# Nanobody substitutions against an Acinetobacter FtsK gamma domain

The starting design was a 121-residue nanobody (VHH) set against the helices and loops of an FtsK gamma domain-containing protein from Acinetobacter. The target sequence may be just one domain of that protein. All structures and effects described here came from computational prediction, and real binding may differ.

Target sequence: MQNNEDLLQQAILFVQEVEHISVSSLQRKFLIGYQQANKLLECLIEDKICAVDFTPHYGHLVYKQGVSDAKNT

Starting nanobody: EVQLVESGGGLVQAGGFLRLSCELRGSTFSVDDLAWFRQAPGKEREFVAGMDLFIPSAEFVKGRFTISRDNAKSTVYLQMSSLKPEDTAIYFCARLRGIFASTSPSDYSYWGRGTQVTVSS

Folding the sequences together gives this model.
Amino acid sequence: MQNNEDLLQQAILFVQEVEHISVSSLQRKFLIGYQQANKLLECLIEDKICAVDFTPHYGHLVYKQGVSDAKNT
Amino acid sequence: EVQLVESGGGLVQAGGFLRLSCELRGSTFSVDDLAWFRQAPGKEREFVAGMDLFIPSAEFVKGRFTISRDNAKSTVYLQMSSLKPEDTAIYFCARLRGIFASTSPSDYSYWGRGTQVTVSS
Repeated sequence: MQNNEDLLQQAILFVQEVEHISVSSLQRKFLIGYQQANKLLECLIEDKICAVDFTPHYGHLVYKQGVSDAKNT
Repeated sequence: EVQLVESGGGLVQAGGFLRLSCELRGSTFSVDDLAWFRQAPGKEREFVAGMDLFIPSAEFVKGRFTISRDNAKSTVYLQMSSLKPEDTAIYFCARLRGIFASTSPSDYSYWGRGTQVTVSS
């Protein structure tokens, strides 16, 4: 239940259902606190699942094809 | 690309001191989920200390090592004191992948190349 790999997989699946995510959307979906949700968002950004930039009123853009930029360099 | 770069290792006599550094490059994220591991020849990588306050330092440390950070430099430090020959190992920095506290190497990523610490008797 409290497994990092399982949670990350669930988060990746969840964000594919929406166009943007935010710390608060992760808090609500996973019933976690702000600090934990912020760490989860950081993991998603580092894995290139969503954009580092926050789009005002919308949140972080989710990359829909599992392909973000060309390659991690 | 996110990278962790360890430095500060070297040869020291037993009872000596060293400060290791781990710099997070390629990211503006917090260093709060960085941790130190070590691996002696023929042994598995083992947890030493982490920035997470809810994870106790490893038993073999017994208060001899202190972990700290400098956010302006995106750097975490391992201050090592009262060094023993048994502390001889390659010391690695790694970043927790996830949100749950863990001392398992399998929960960590972005492993640095490591820095050698050799403690002579």

Numbering is sequential along each chain, with no antibody scheme applied. From the binder's CDR3, I99 lay among target L7, I32, Q36, K39 and L40, while F100 covered target Q2, N3, N4 and L7. Both made backbone hydrogen bonds to target N4. Binder R95 formed salt bridges with target E42 and E46, and binder R97 paired with target D47 and rested on L8. From CDR1, F29 lay against target E42, I45 and E46, and D33 sat on target K39, near E42.

Every substitution was in the binder. Each variant was built on and compared with the reference, the best design up to that point, beginning with the starting design.

## 1. F100L

The predicted affinity conferred by F100L trailed that of the reference. The CDR3 phenylalanine had covered target Q2, N3, N4 and L7, and with leucine the binder could not be placed reliably. A flat ring probably suited this N-terminal surface better than a smaller, branched side chain.

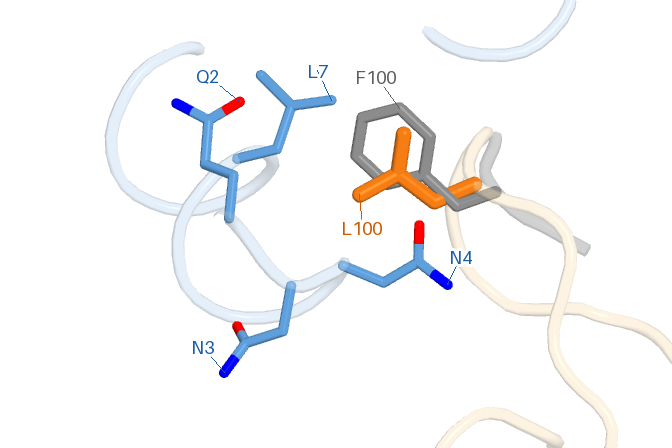
F100L with target Q2, N3, N4 and L7, showing the old side chain in gray, the new one in orange and target residues in blue. These views use one predicted model apiece and draw its polar contacts as dashes; the discussion ignores those that don't recur across predictions.

## 2. A101P

When A101P was applied, contact with the target was expected to persist at about the same strength. Neither alanine nor proline at this CDR3 position touched the target consistently, and the loop appeared to tolerate the stiffer backbone. Binder Y110 gained a contact with target E46, to no clear benefit, and A101 was retained.

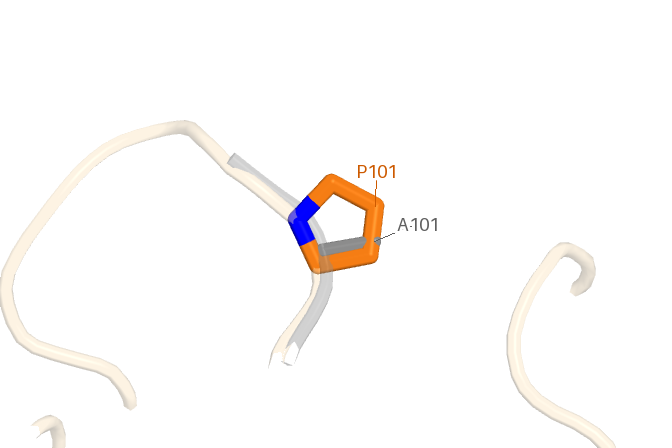
A101P, with no target residue near enough to be drawn.

## 3. I99N

Carrying I99N, the nanobody was predicted to be a far weaker binder than the reference. Isoleucine had nestled among target L7, I32 and L40 and alongside Q36 and K39. Asparagine gave no dependable binding pose, plausibly because its amide is costly to bury among nonpolar groups.

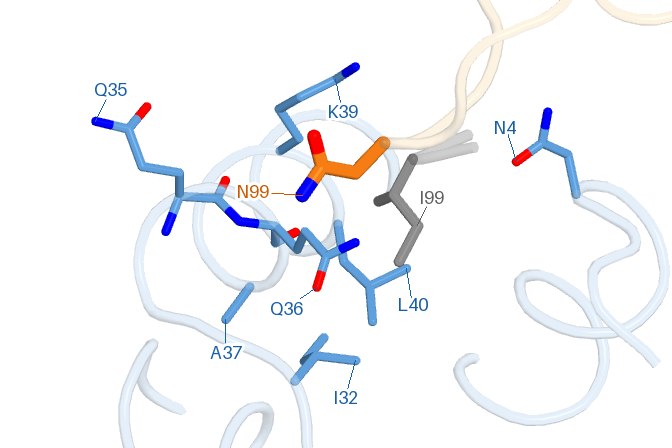
I99N, overlaid on the reference pose, with target N4, I32, Q36, K39 and L40 among the residues drawn.

## 4. I99W

Where I99W was made, the modelled affinity fell sharply. Tryptophan kept the position hydrophobic, yet the binder's placement became uncertain. The indole was probably too large for the space that isoleucine had occupied between target L7, Q36, K39 and L40.

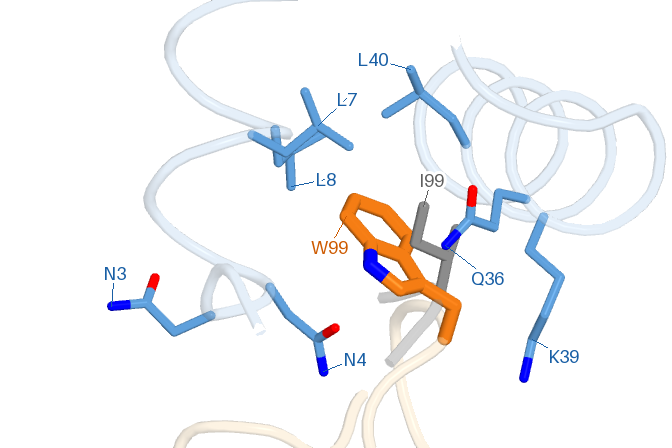
I99W with nearby target residues, including L7, L8, Q36, K39 and L40.

## 5. I99F

Predicted binding after I99F was greatly reduced, and no trustworthy pose emerged. Even this smaller aromatic side chain did not replace isoleucine against target L7, I32 and L40. The pocket seemed to select for a compact shape as well as for hydrophobicity.

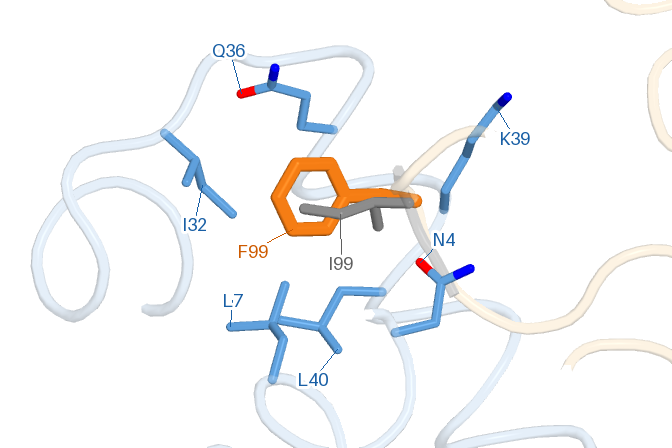
I99F with target N4, L7, I32, Q36, K39 and L40.

## 6. F29W and F100V

The computed effect of F29W with F100V was strongly negative, leaving the binding mode unresolved. Tryptophan enlarged the CDR1 side chain that lay on target E42, I45 and E46, while valine removed the CDR3 ring from the target's N-terminus. Loss of that ring would fit the F100L result, but either substitution could have contributed.

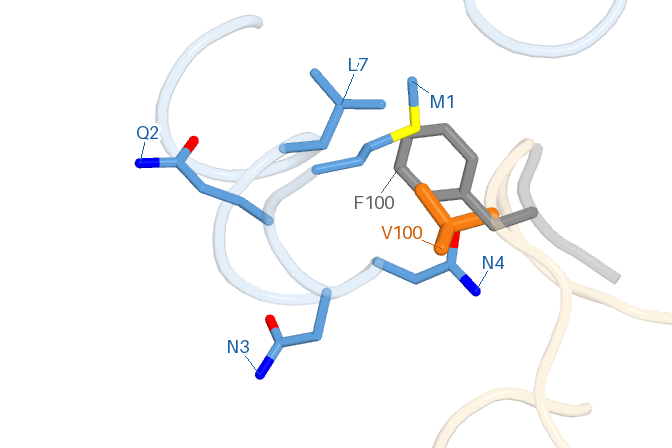
F100V with target M1, Q2, N3, N4 and L7.

## 7. F54S and F100Y

The predicted affinity conferred by F54S with F100Y exceeded that of the reference. Tyrosine preserved the packing on target Q2, N3, N4 and L7 and the backbone hydrogen bond to N4. Its hydroxyl may have suited these mostly polar surroundings, although no new bond appeared. Position 54, in CDR2, had no lasting target contact before or after. The contacts therefore did not explain the gain, and neither substitution could be credited alone. Both were carried into the new reference.

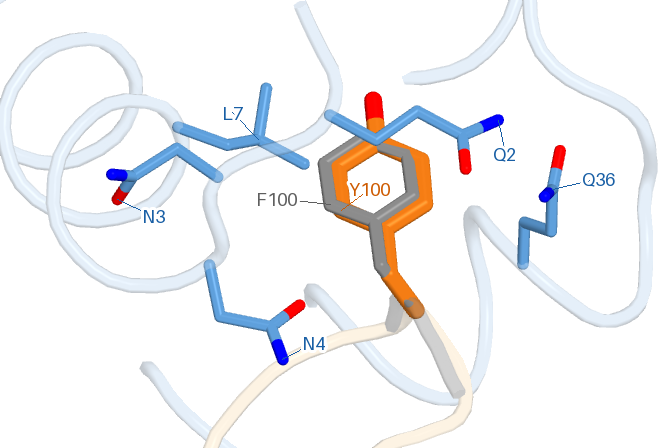
F100Y with target Q2, N3, N4, L7 and Q36.

## 8. R95L

When R95L was applied, binding was expected to weaken greatly. The CDR3 arginine had formed salt bridges with target E42 and E46 and also leaned on E46. Leucine offered these carboxylates neither charge nor hydrogen bonds, which probably explains why the binder no longer had a well-defined position.

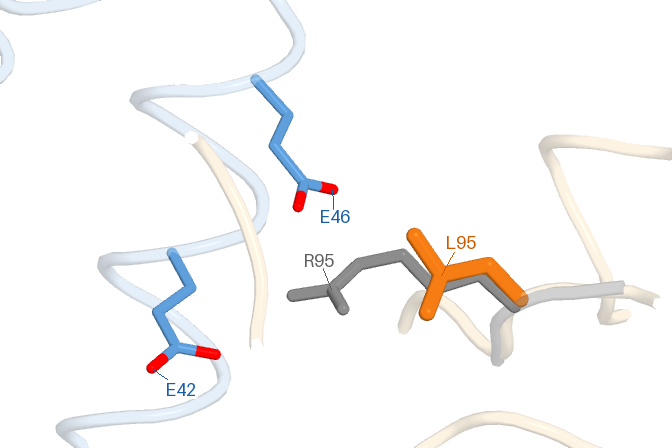
R95L, overlaid on the reference pose, with target E42 and E46.

## 9. G98S and I99M

Carrying G98S and I99M, the design was modelled as a much weaker binder than the reference, with no reliable pose. In CDR3, G98 had grazed target N4, L8, K39 and C43, so even a serine side chain may have been crowded there. Methionine put a longer, more flexible chain in the isoleucine pocket. The two effects could not be separated.

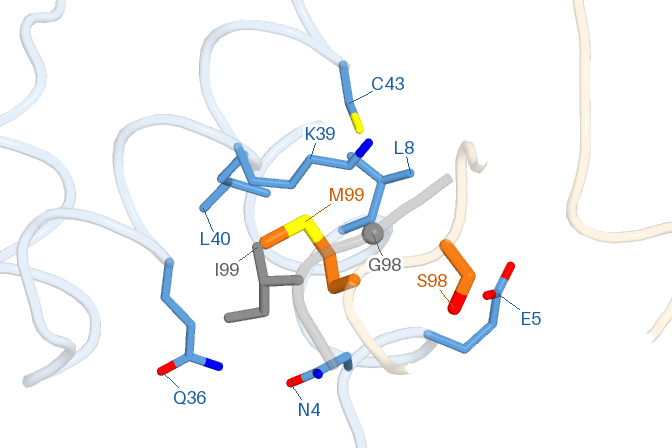
G98S and I99M with target N4, E5, L8, Q36, K39, L40 and C43.

## 10. R97N and I99L

Where R97N and I99L were made, predicted affinity dropped steeply and the pose became doubtful. In the reference, R97 of CDR3 paired with target E5 and D47 and lay on L8. Asparagine lacks both that reach and that charge. Leucine matches isoleucine in size but branches differently, so it may also have fitted poorly, though it was not tested alone.

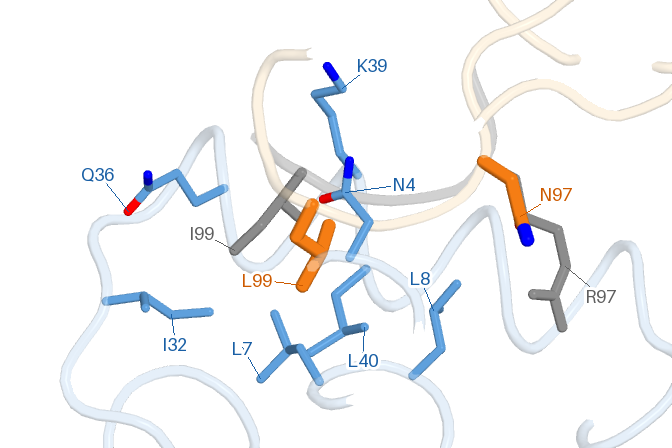
R97N and I99L, overlaid on the reference pose, with target N4, L7, L8, I32, Q36, K39 and L40.

## 11. D33R

Binding after D33R was predicted to improve. The CDR1 aspartate had rested on target K39 with its negative charge close to that of target E42. Arginine kept the K39 contact and formed salt bridges with E42 and E46, apparently turning repulsion into attraction. Binder R95 lost its bridge to E42 in this model, but the exchange was favorable overall, and D33R joined the reference.

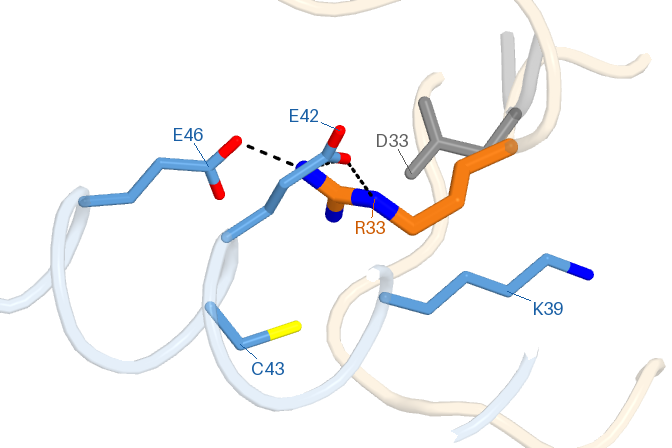
D33R with target K39, E42, C43 and E46.

## 12. L96F

The modelled effect of L96F on binding was heavily negative, and the binder could not be placed with confidence. This CDR3 leucine had only brushed target N4, so lost contacts explained little. The larger ring may have disturbed the loop between binder R95 and R97.

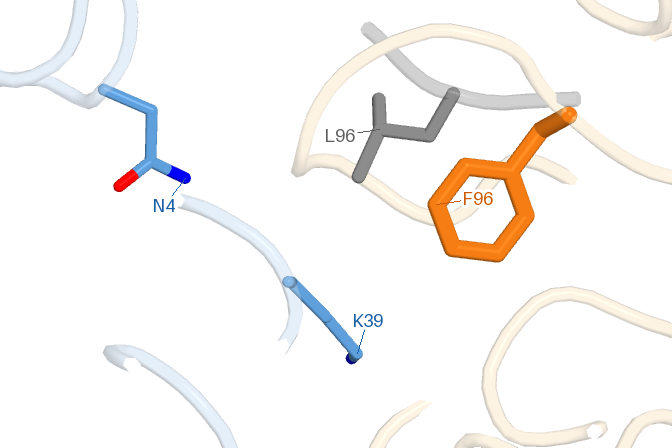
L96F with target N4 and K39.

## 13. F29V

The computed affinity conferred by F29V surpassed that of the reference. Phenylalanine had lain on target E42, I45 and E46, whereas valine made no persistent target contact. Its CDR1 neighbors engaged instead, with binder T28 settling on target E42 and I45 and binder S27 reaching target V52. Removing the ring seemed to let the loop seat differently, with a small polar residue on this largely acidic surface. F29V was carried forward.

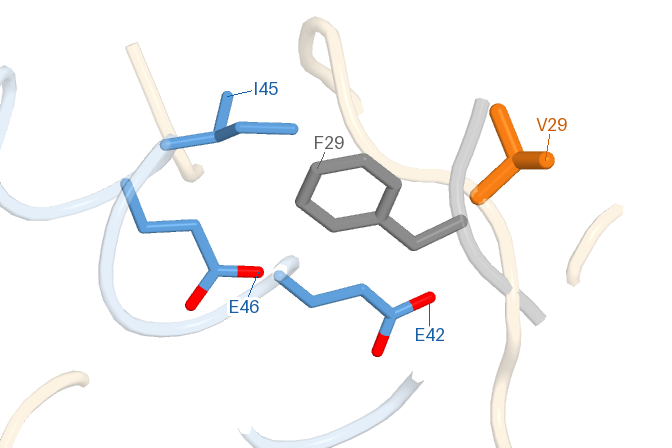
F29V with target E42, I45 and E46.

## 14. L96Q and R97Y

When L96Q and R97Y were applied, binding was expected to weaken severely, and no clear pose remained. Binder L96 had been in only light contact with target N4 and C43, while R97 had supplied salt bridges to target E5 and D47. Neutral tyrosine could not replace that pairing, but a polar glutamine at 96 may also have unsettled CDR3.

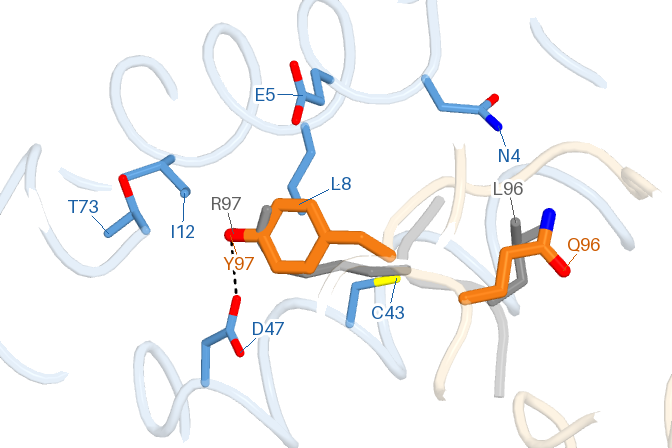
L96Q and R97Y with nearby target residues, including N4, E5, L8, C43 and D47.

## 15. I99E

Carrying I99E, the nanobody was predicted to bind far more weakly than the reference and had no convincing pose. Glutamate brought a negative charge to the pocket lined by target L7, I32 and L40. Any attraction to target K39 was presumably outweighed by the cost of burying a carboxylate and losing the isoleucine packing.

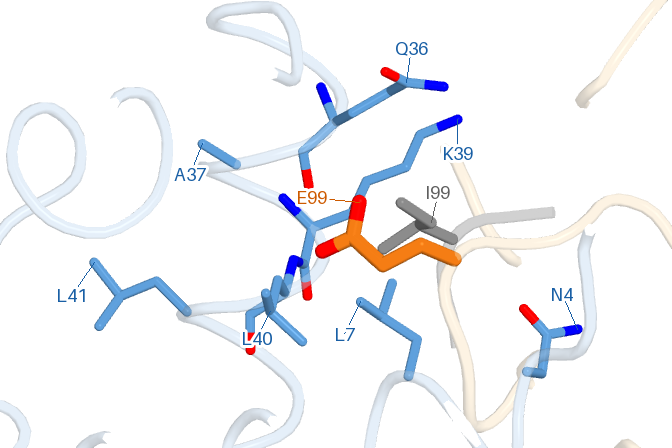
I99E, overlaid on the reference pose, with target L7, Q36, K39 and L40 among the residues drawn.

## 16. Y100L

Where Y100L was made, the expected affinity fell a long way. Leucine kept the backbone hydrogen bond to target N4, still lay on N3 and N4 and touched M1, but it lost Q2 and L7. In CDR1, S27 also came away from target V52, and T28 from E42 and E46. As with F100L, the ring seemed to matter, perhaps by steadying the whole binder.

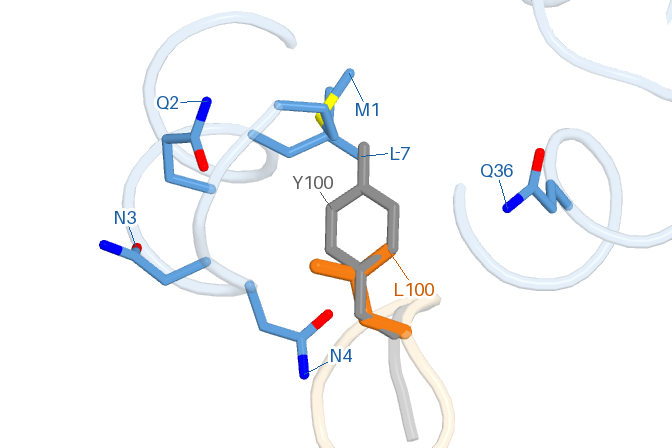
Y100L with target M1, Q2, N3, N4, L7 and Q36.

## 17. T28Y

Modelled binding after T28Y was much reduced, with the binder's position left uncertain. In the reference, this CDR1 threonine fitted against target E42, I45 and E46 and hydrogen-bonded to E46. Tyrosine also has a hydroxyl, but carries it on a long, rigid ring that probably could not be accommodated in the same place.

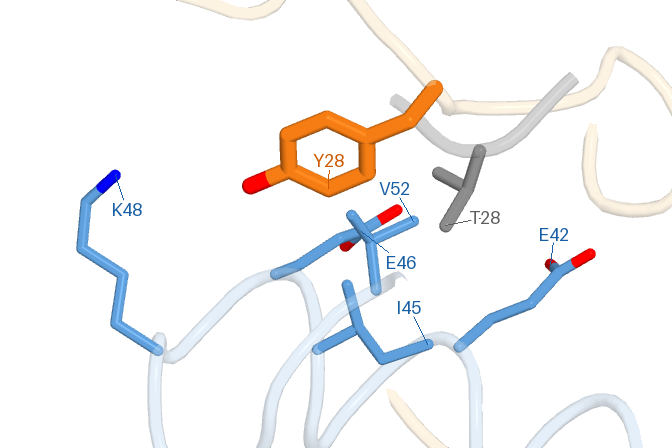
T28Y with target E42, I45, E46, K48 and V52.

## 18. S30V

The predicted effect of S30V on binding was strongly negative. Serine and valine each made only glancing contact with target E42, but binder T28 lost its packing on target I45 and its hydrogen bond to E46. The branched, nonpolar side chain may have acted indirectly, by shifting CDR1.

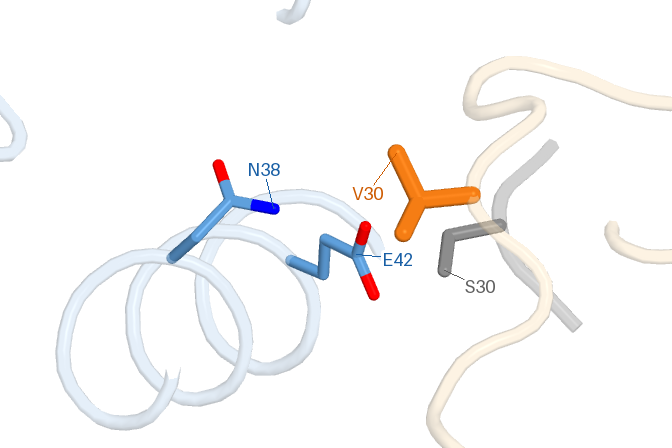
S30V with target N38 and E42.

## The best design

The best design was variant 13, which carried F29V, D33R, F54S and F100Y. It was predicted to bind far better than the starting design, although its modelled interface was only moderately certain.

Final sequence: EVQLVESGGGLVQAGGFLRLSCELRGSTVSVDRLAWFRQAPGKEREFVAGMDLSIPSAEFVKGRFTISRDNAKSTVYLQMSSLKPEDTAIYFCARLRGIYASTSPSDYSYWGRGTQVTVSS

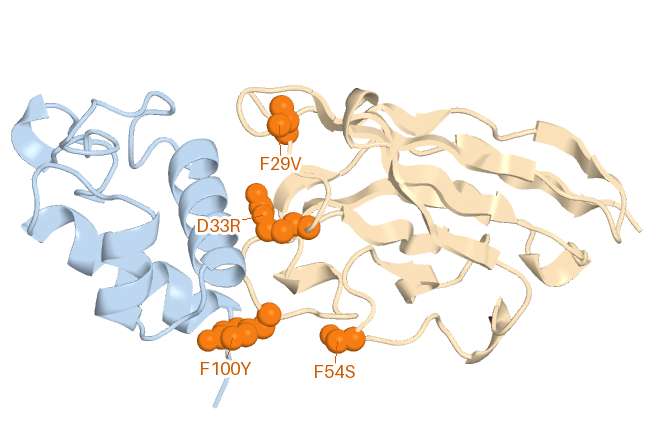
The whole final complex, with the target in pale blue, the binder in pale orange and side chains that differ from the start as orange spheres.

## What the predictions favored

The predictions favored a compact hydrophobic side chain at binder position 99, in the pocket formed by target L7, I32, Q36, K39 and L40. Isoleucine was the best residue tried, and polar, charged and aromatic replacements all fared far worse. Position 100 called for an aromatic ring over the target's N-terminus, with tyrosine in the best design. Both positions also made backbone hydrogen bonds to target N4.

The target's acidic residues favored long, positively charged partners. In the final model, binder R33 and R95 both paired with target E42 and E46, and binder R97 paired with target E5 and D47. The case for R97 was less direct, because it was never changed alone. Binder Y110 and framework residue V2 also lay against target E46, with Y110 hydrogen-bonding to its backbone.

Elsewhere in CDR1, small side chains were preferred: threonine at 28 to fit on target I45 and bond to E46, valine at 29, and serine at 30, with S27 resting on target V52. The predictions argued against negative charge at binder position 33, loss of charge at 95, and extra bulk at 28, 30 or 96, even where the original residue hardly met the target.